The starting design is an antibody Fv, with a heavy chain (HC) and a light chain (LC), modelled against a helix-turn-helix transcriptional regulator from Actinomycetes.

Target: MLPGYLTSDEAAAHLGITRRTLYVLAERSNGFPEPQRIGRTLLWSQDGLDTWRADHPARRKTCPQQTETSNTEQKNSH

Starting design: VH: DVQLQESGPGLVKPSQSLSLTCSVTGYSIFDFHAWNWIRQFPGNKLEWMGYIDPFGDTGYNPSLKNRVSITRDTSKNQFFLKLNSVTAEDTARYYCTRINKKSGYWGQGTLVTVSA VL: DIVMTQSQKFMSTSVGDRVSITCKASQNIGNRLAWYQQKPGQSPKLLIYSASNRYTGVPDRFTGSGSGTDFTLTINNMKSEDLADYFCQQIYGDPITFGAGTKLELK

Co-folded model of the target and the binder:
Amino acid sequence: MLPGYLTSDEAAAHLGITRRTLYVLAERSNGFPEPQRIGRTLLWSQDGLDTWRADHPARRKTCPQQTETSNTEQKNSH
Amino acid sequence: DVQLQESGPGLVKPSQSLSLTCSVTGYSIFDFHAWNWIRQFPGNKLEWMGYIDPFGDTGYNPSLKNRVSITRDTSKNQFFLKLNSVTAEDTARYYCTRINKKSGYWGQGTLVTVSA
Amino acid sequence: DIVMTQSQKFMSTSVGDRVSITCKASQNIGNRLAWYQQKPGQSPKLLIYSASNRYTGVPDRFTGSGSGTDFTLTINNMKSEDLADYFCQQIYGDPITFGAGTKLELK
Repeated sequence: MLPGYLTSDEAAAHLGITRRTLYVLAERSNGFPEPQRIGRTLLWSQDGLDTWRADHPARRKTCPQQTETSNTEQKNSH
Repeated sequence: DVQLQESGPGLVKPSQSLSLTCSVTGYSIFDFHAWNWIRQFPGNKLEWMGYIDPFGDTGYNPSLKNRVSITRDTSKNQFFLKLNSVTAEDTARYYCTRINKKSGYWGQGTLVTVSA
Repeated sequence: DIVMTQSQKFMSTSVGDRVSITCKASQNIGNRLAWYQQKPGQSPKLLIYSASNRYTGVPDRFTGSGSGTDFTLTINNMKSEDLADYFCQQIYGDPITFGAGTKLELK
């Protein structure tokens, strides 16, 4: 277990996304960290995720009651 | 290095199912990456059909309207395409691929003809 | 779906020419665009990823440019071996989509 690393479920929760979206971002979004595999477990750098998020801010961070939930089925496209 | 090879029947009758195998060498399909099926029609149009990821989760092109399924056998390092209820419009060269933001590995492709 | 448009289906060119092939995306895709070369009887080969980065082994006469919605593949000092079909591809969103292709032909 490496300090500062998250499992796939923890990384997804950290970003507020699904595990499926996490994997799509890793394949497609520039600057998204590549995971390290140990056995059958993927490990994600928390610093890498935070750096990526700083360049790709989440929309809901400052607005708790937004009506932006329509057509959210494409949230794994980036 | 990563190599992909498609195999399966080249001729399928209308209304039946098309089934193809992708054999992968040089990389384990249960590691990281999504593994895709892409087809190329007569006239060269390319269509992404879907992927399977290392945990077995899938995503499909909505244009295929649930006719497509992608599965895998990690012990053989293979993944599979099944396309149901085929018509002549499904005649194409079928490729298995590993595509991401900085690479694209393609098999040689296999021609599948749908004809009575 | 993100539509990728290559408005030039055919381009006549000569050896030694500078050739520019364009691709337009129906929405902003940042730099998540790739260029592929395909010769008859072969699978597509990656030339350019992330709009402007040459893939390993690709000659430096191939350059990619653009971001957002407008992208260009440029071939400097065109060679006979560059006669092929060229496709753009976006990986910004699902489904992955491709341009219809541009075929380079000799004059």

Numbering is sequential along each chain, not by an antibody scheme. Binder residues carry HC or LC; unlabelled residues are the target's. All structures and effects here come from computer prediction, not measurement.

The HC loops lie along a target helix, from Arg19 to Arg28, and reach beyond it to Pro35, Arg37, Leu42 and Trp44. The LC meets Arg28 and Asn30.

## Variant 1

What do HC A34L + D53N do to the starting design?

Prediction: The effect is large and positive. HC Ala34 only grazes Glu27, whereas leucine packs against Tyr23, Val24 and Glu27 and adds a backbone hydrogen bond to Glu27. HC Asn53 also settles against Tyr23. Fuller packing along the helix probably helps, and both edits are carried forward.

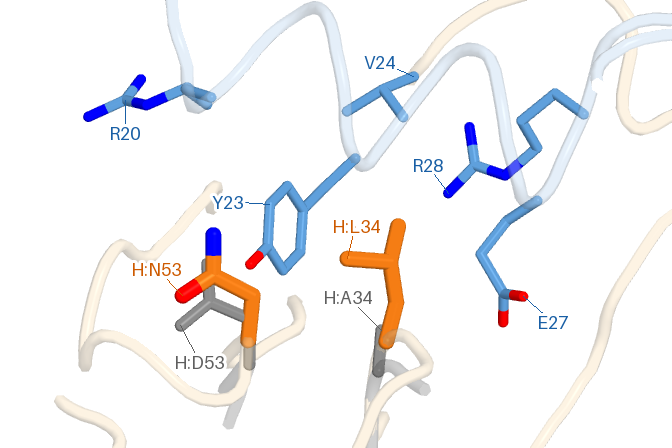
HC A34L + D53N near Tyr23, Val24 and Glu27, with old side chains gray, new ones orange and target residues blue. These views use one predicted model apiece and draw its polar contacts as dashes; some don't hold up in repeat predictions, and the text doesn't count them.

## Variant 2

What happens with HC F55D + LC R32E?

Prediction: The pair is expected to improve binding greatly. HC Phe55 rests on Arg19 and Tyr23; aspartate instead forms a salt bridge with Arg19 and a hydrogen bond to Tyr23, while HC Asp57 loses its own bridge to Arg19. LC position 32 trades a hydrogen bond to the Arg28 backbone for a salt bridge with Lys75. Both acids plausibly suit this basic surface, and both are kept.

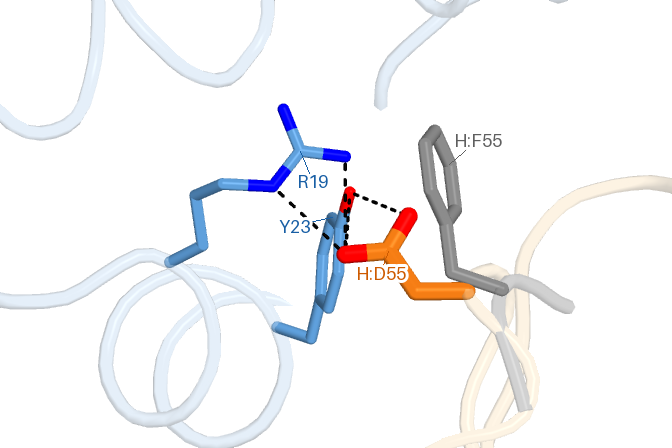
HC F55D beside Arg19 and Tyr23, with the old binder overlaid on the new pose.

## Variant 3

How do HC F32H + Y51W fare?

Prediction: The effect is negative. HC His32 hydrogen-bonds to Glu34 but gives up phenylalanine's packing with Ala26, Glu27 and Trp44. HC Trp51 keeps Val24 and adds Arg20. The lost packing may outweigh these gains.

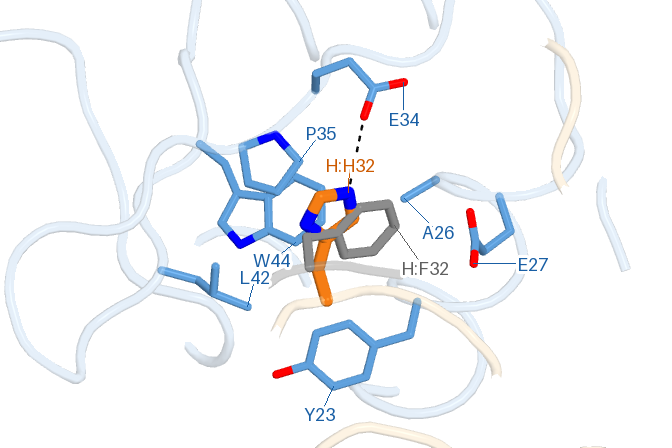
HC F32H among Ala26, Glu34, Pro35 and Trp44.

## Variant 4

What follows from HC D31L + P54L?

Prediction: These edits are expected to improve binding. HC Asp31 by now hardly reaches Arg37, while leucine lies against Arg37 and Arg40, perhaps using their nonpolar stems. HC Leu54 contacts Tyr23, as proline does. Both edits join the best design so far.

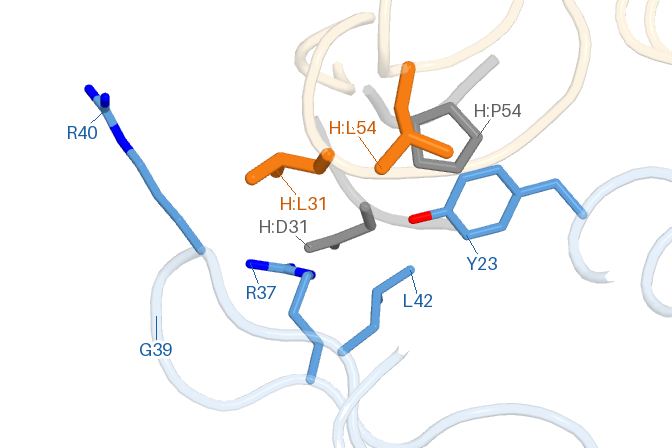
HC D31L + P54L with Tyr23, Arg37 and Arg40.

## Variant 5

What about HC Y27E + L31W?

Prediction: Their effect is negative. HC position 27 has no stable target contact either way. HC Trp31 swaps Arg40 for Leu42, and HC Phe32 loses Leu42 and Trp44, suggesting that the bulky ring crowds its neighbour.

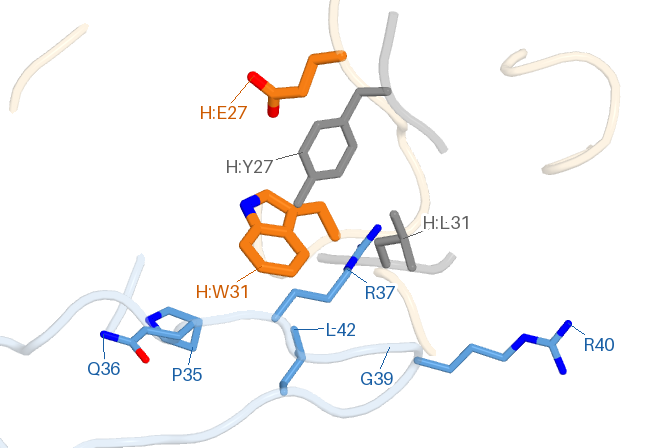
HC Y27E + L31W, shown with Arg37, Arg40 and Leu42.

## Variant 6

How do HC T58N + I99T compare?

Prediction: The effect is neutral, and neither edit is kept. HC position 58 bonds to Arg20 through its backbone, which asparagine also supplies. HC position 99 only skims the target before and after.

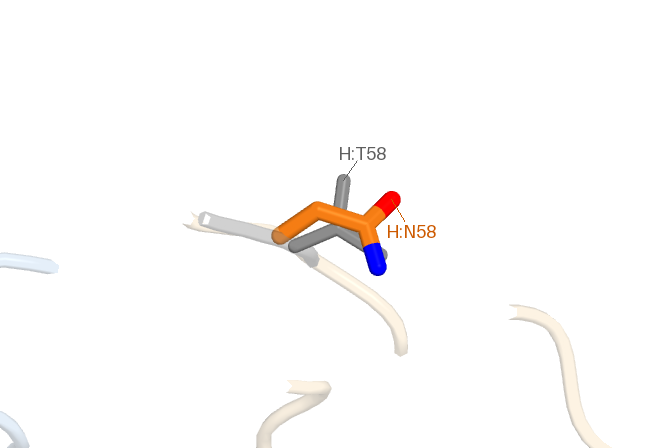
A close view of HC T58N.

## Variant 7

What comes of LC G30N + P95T?

Prediction: Little changes, so the best design so far stands. Neither position makes much contact. Nearby, LC Asp94 loses its salt bridge to Arg28, but new backbone hydrogen bonds from LC Gly93 and LC Asp94 to that arginine may compensate.

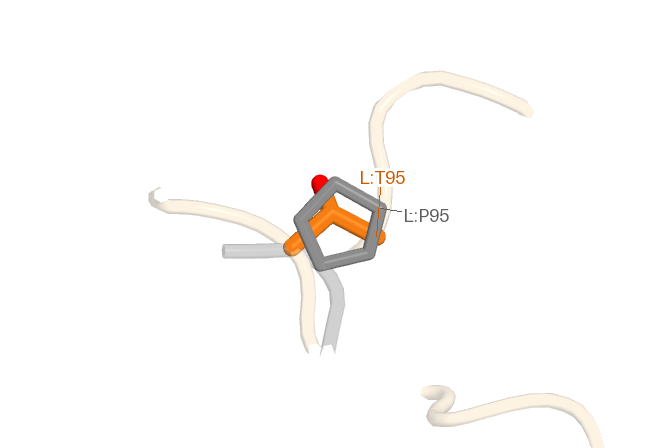
A close view of LC P95T.

## Variant 8

Where do HC F32V + N100R lead?

Prediction: The effect is strongly negative. HC Phe32 covers Ala26, Pro35, Leu42 and Trp44; valine reaches only Leu42, and the pose shifts. HC Arg100 replaces a hydrogen bond to Glu27 with salt bridges to Glu27 and Glu34, apparently too little in return.

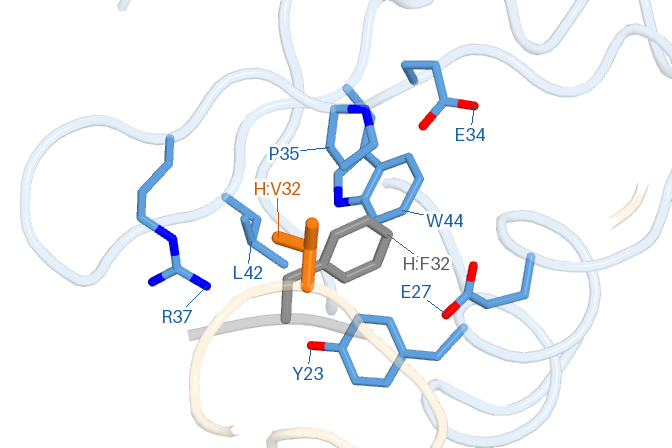
HC F32V facing Pro35, Leu42 and Trp44.

## Variant 9

And HC F32K + I99R?

Prediction: They are expected to impair binding severely. HC Lys32 pairs with Glu34 but retains only Pro35 of phenylalanine's packing partners. HC position 99 stays marginal. A charge seems a poor replacement for a ring on this nonpolar patch.

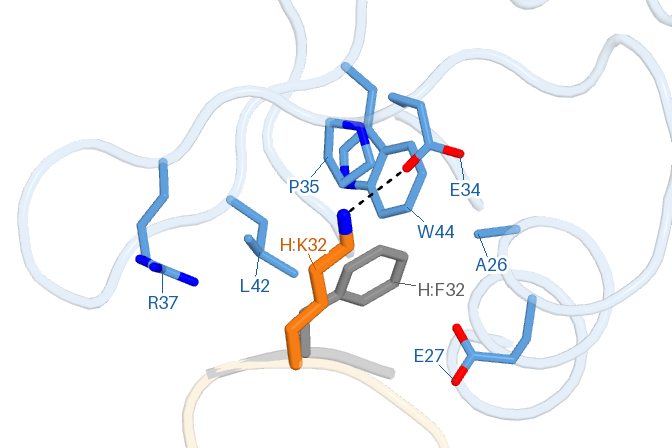
HC F32K near Glu34, Pro35 and Trp44.

## Variant 10

What do HC L54F + G59D bring?

Prediction: The net effect is negative. HC Phe54 keeps Tyr23 and adds Leu42, and HC Asp59 forms a salt bridge with Arg20, which glycine scarcely meets. However, HC Tyr51 loses its hydrogen bond to Arg20, and HC Phe30 and HC Leu31 leave Arg40, which may cost more.

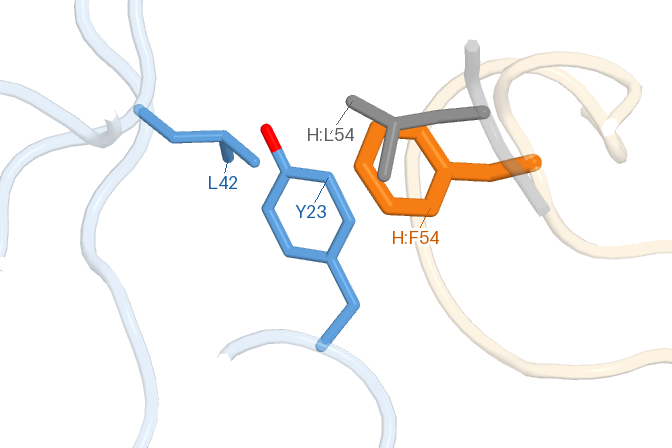
HC L54F beside Tyr23 and Leu42.

## Variant 11

How does the design respond to LC S50G + D94T?

Prediction: A large negative effect results. Beforehand, LC Ser50 hydrogen-bonds to Asn30 and LC Asp94 forms a salt bridge with Arg28. The variant cannot be placed reliably, so its contacts offer no explanation.

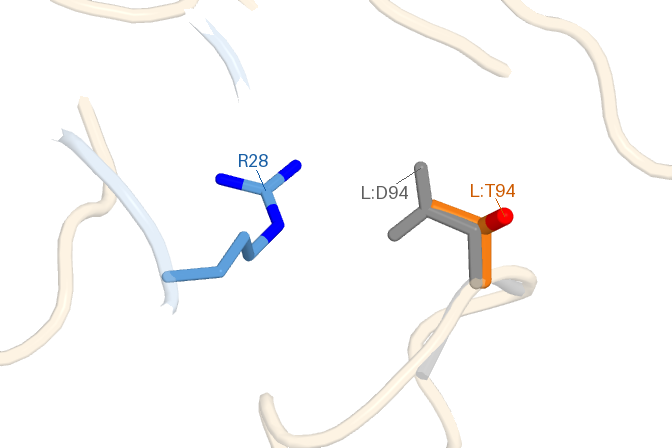
LC D94T near Arg28, with the variant overlaid on the earlier pose.

## Variant 12

What is the effect of HC D55Y + LC I96S?

Prediction: It is strongly negative. HC Tyr55 lies against Arg19 and Tyr23 but cannot replace aspartate's salt bridge to Arg19. LC Ser96 loses isoleucine's packing against Arg28. Either loss could be responsible.

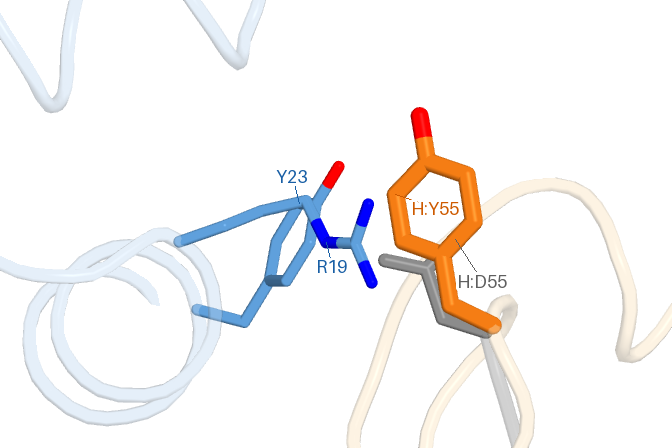
HC D55Y beside Arg19 and Tyr23.

## Variant 13

What happens with HC R98H + LC D94W?

Prediction: The pair is expected to impair binding greatly. HC Arg98 only brushes Glu27, while LC Asp94 pairs with Arg28. No trustworthy pose emerges. As in variant 11, replacing LC Asp94 is a suspect, though unproven.

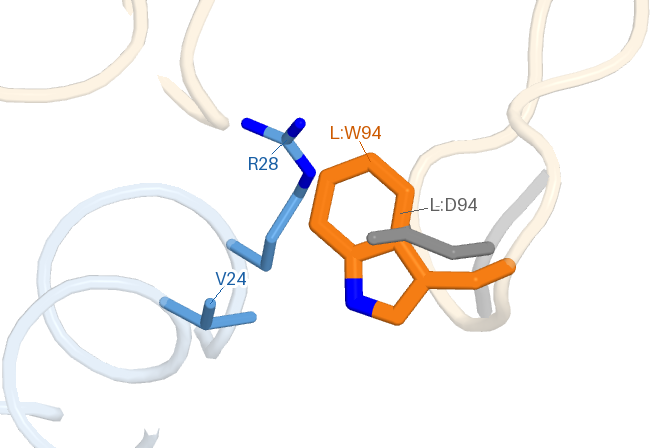
LC D94W near Val24 and Arg28, with the variant overlaid on the earlier pose.

## Variant 14

How do HC Y27H + D57K fare?

Prediction: The effect is negative. Contacts do not explain it: HC position 27 still has no steady partner, and HC position 57 remains at the edge of Arg20. Repulsion between lysine and that arginine is possible.

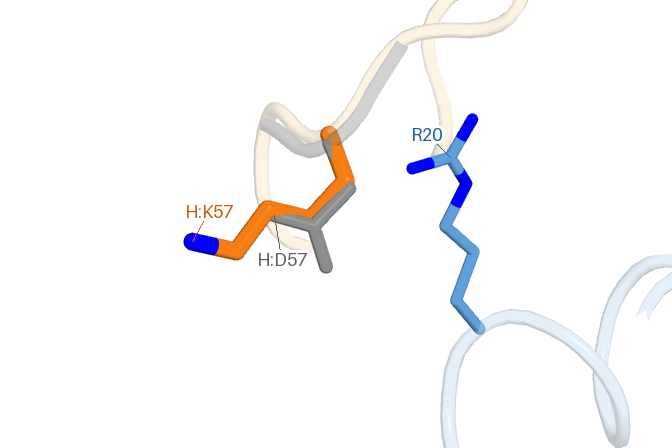
HC D57K near Arg20.

## Variant 15

What about LC S50E + I91L?

Prediction: The effect is about neutral, and neither is retained. LC Glu50 rests against Asn30 in place of serine's hydrogen bond. LC Leu91 meets Arg28 as isoleucine does, so both partners stay engaged.

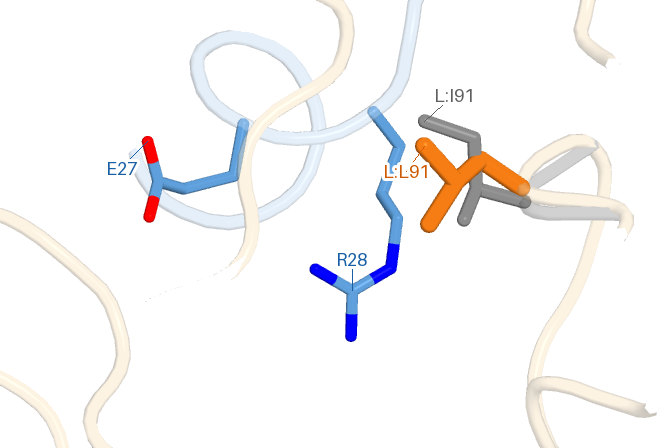
LC I91L with Glu27 and Arg28.

## Variant 16

What follows from HC F32S + K101E?

Prediction: These edits are expected to impair binding severely. HC Ser32 loses all of phenylalanine's packing. HC Lys101 donates hydrogen bonds to the backbones of target Ala26, Ser29 and Phe32, which glutamate cannot do. The pose shifts, and both losses may contribute.

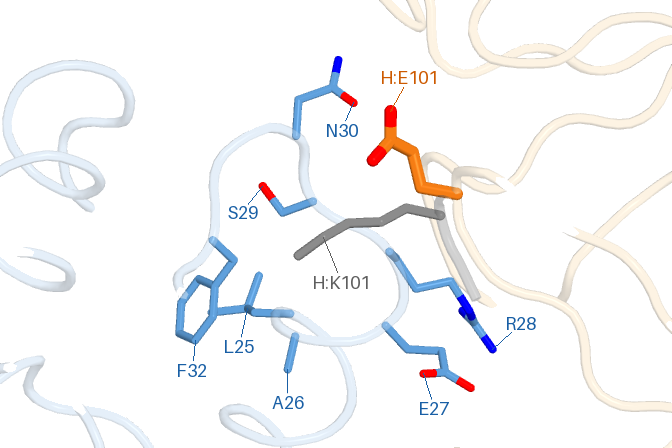
HC K101E near target Ala26, Ser29 and Phe32.

## Variant 17

Where do HC D55P + T58H lead?

Prediction: The effect is large and negative. HC Pro55 forfeits the Arg19 salt bridge, and HC Leu31 slips off Arg37 and Arg40. HC His58 preserves the backbone bond to Arg20, making proline the likelier cause.

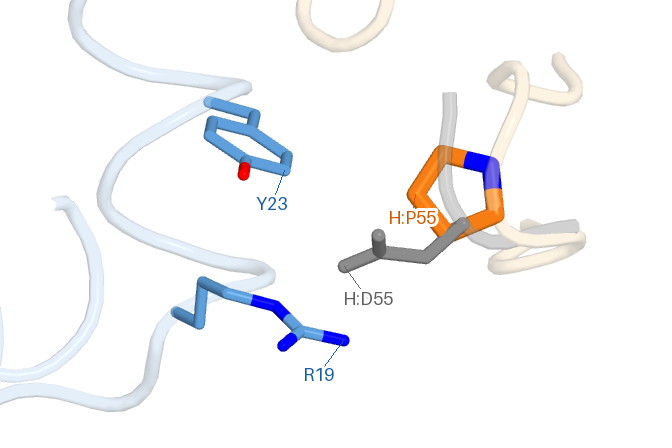
HC D55P beside Arg19 and Tyr23.

## Variant 18

How do HC L31A + F32L compare?

Prediction: Their effect is negative. HC Leu32 keeps phenylalanine's partners and adds Tyr23, but HC Ala31 loses the packing against Arg37 and Arg40. That shortening may be the cost, although HC Asn100 also loses its hydrogen bond to Glu27.

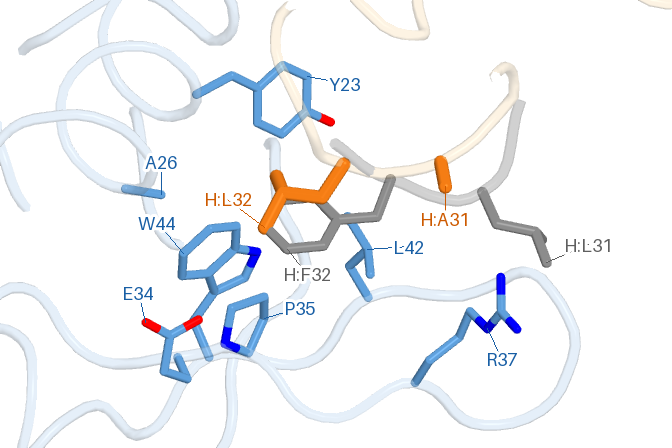
HC L31A + F32L with Pro35, Arg37, Leu42 and Trp44.

## What this target wants

The overall best is variant 4, predicted to bind far better than the start. It carries HC D31L + A34L + D53N + P54L + F55D and LC R32E.

Final design: VH: DVQLQESGPGLVKPSQSLSLTCSVTGYSIFLFHLWNWIRQFPGNKLEWMGYINLDGDTGYNPSLKNRVSITRDTSKNQFFLKLNSVTAEDTARYYCTRINKKSGYWGQGTLVTVSA VL: DIVMTQSQKFMSTSVGDRVSITCKASQNIGNELAWYQQKPGQSPKLLIYSASNRYTGVPDRFTGSGSGTDFTLTINNMKSEDLADYFCQQIYGDPITFGAGTKLELK

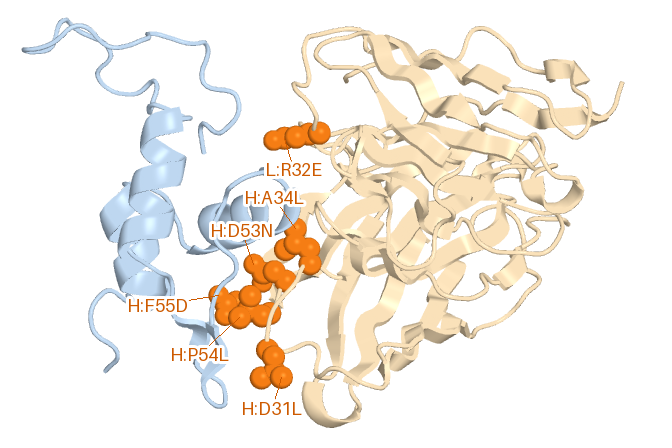
The final complex, with the target pale blue, the binder pale orange and changed side chains as orange spheres.

Because edits come in pairs, individual roles are inferred. The predictions favor nonpolar packing from the HC: phenylalanine at HC 32 against Ala26, Pro35, Leu42 and Trp44, and leucines at HC 31 against Arg37 and Arg40, HC 34 against Val24 and Glu27, and HC 54 against Tyr23.

Around these, they favor acids facing basic residues: HC Asp55 at Arg19, LC Glu32 at Lys75, and LC Asp94 at Arg28, where LC Ile96 adds packing. HC Lys101 supplies hydrogen bonds to the target backbone at the helix's end.

The predictions argue against small or polar residues at HC 32, alanine or tryptophan at HC 31, reversing the charge at HC 101, and replacing HC Asp55 or LC Asp94. A new salt bridge is not enough by itself: several variants gain one, lose established packing and fare worse.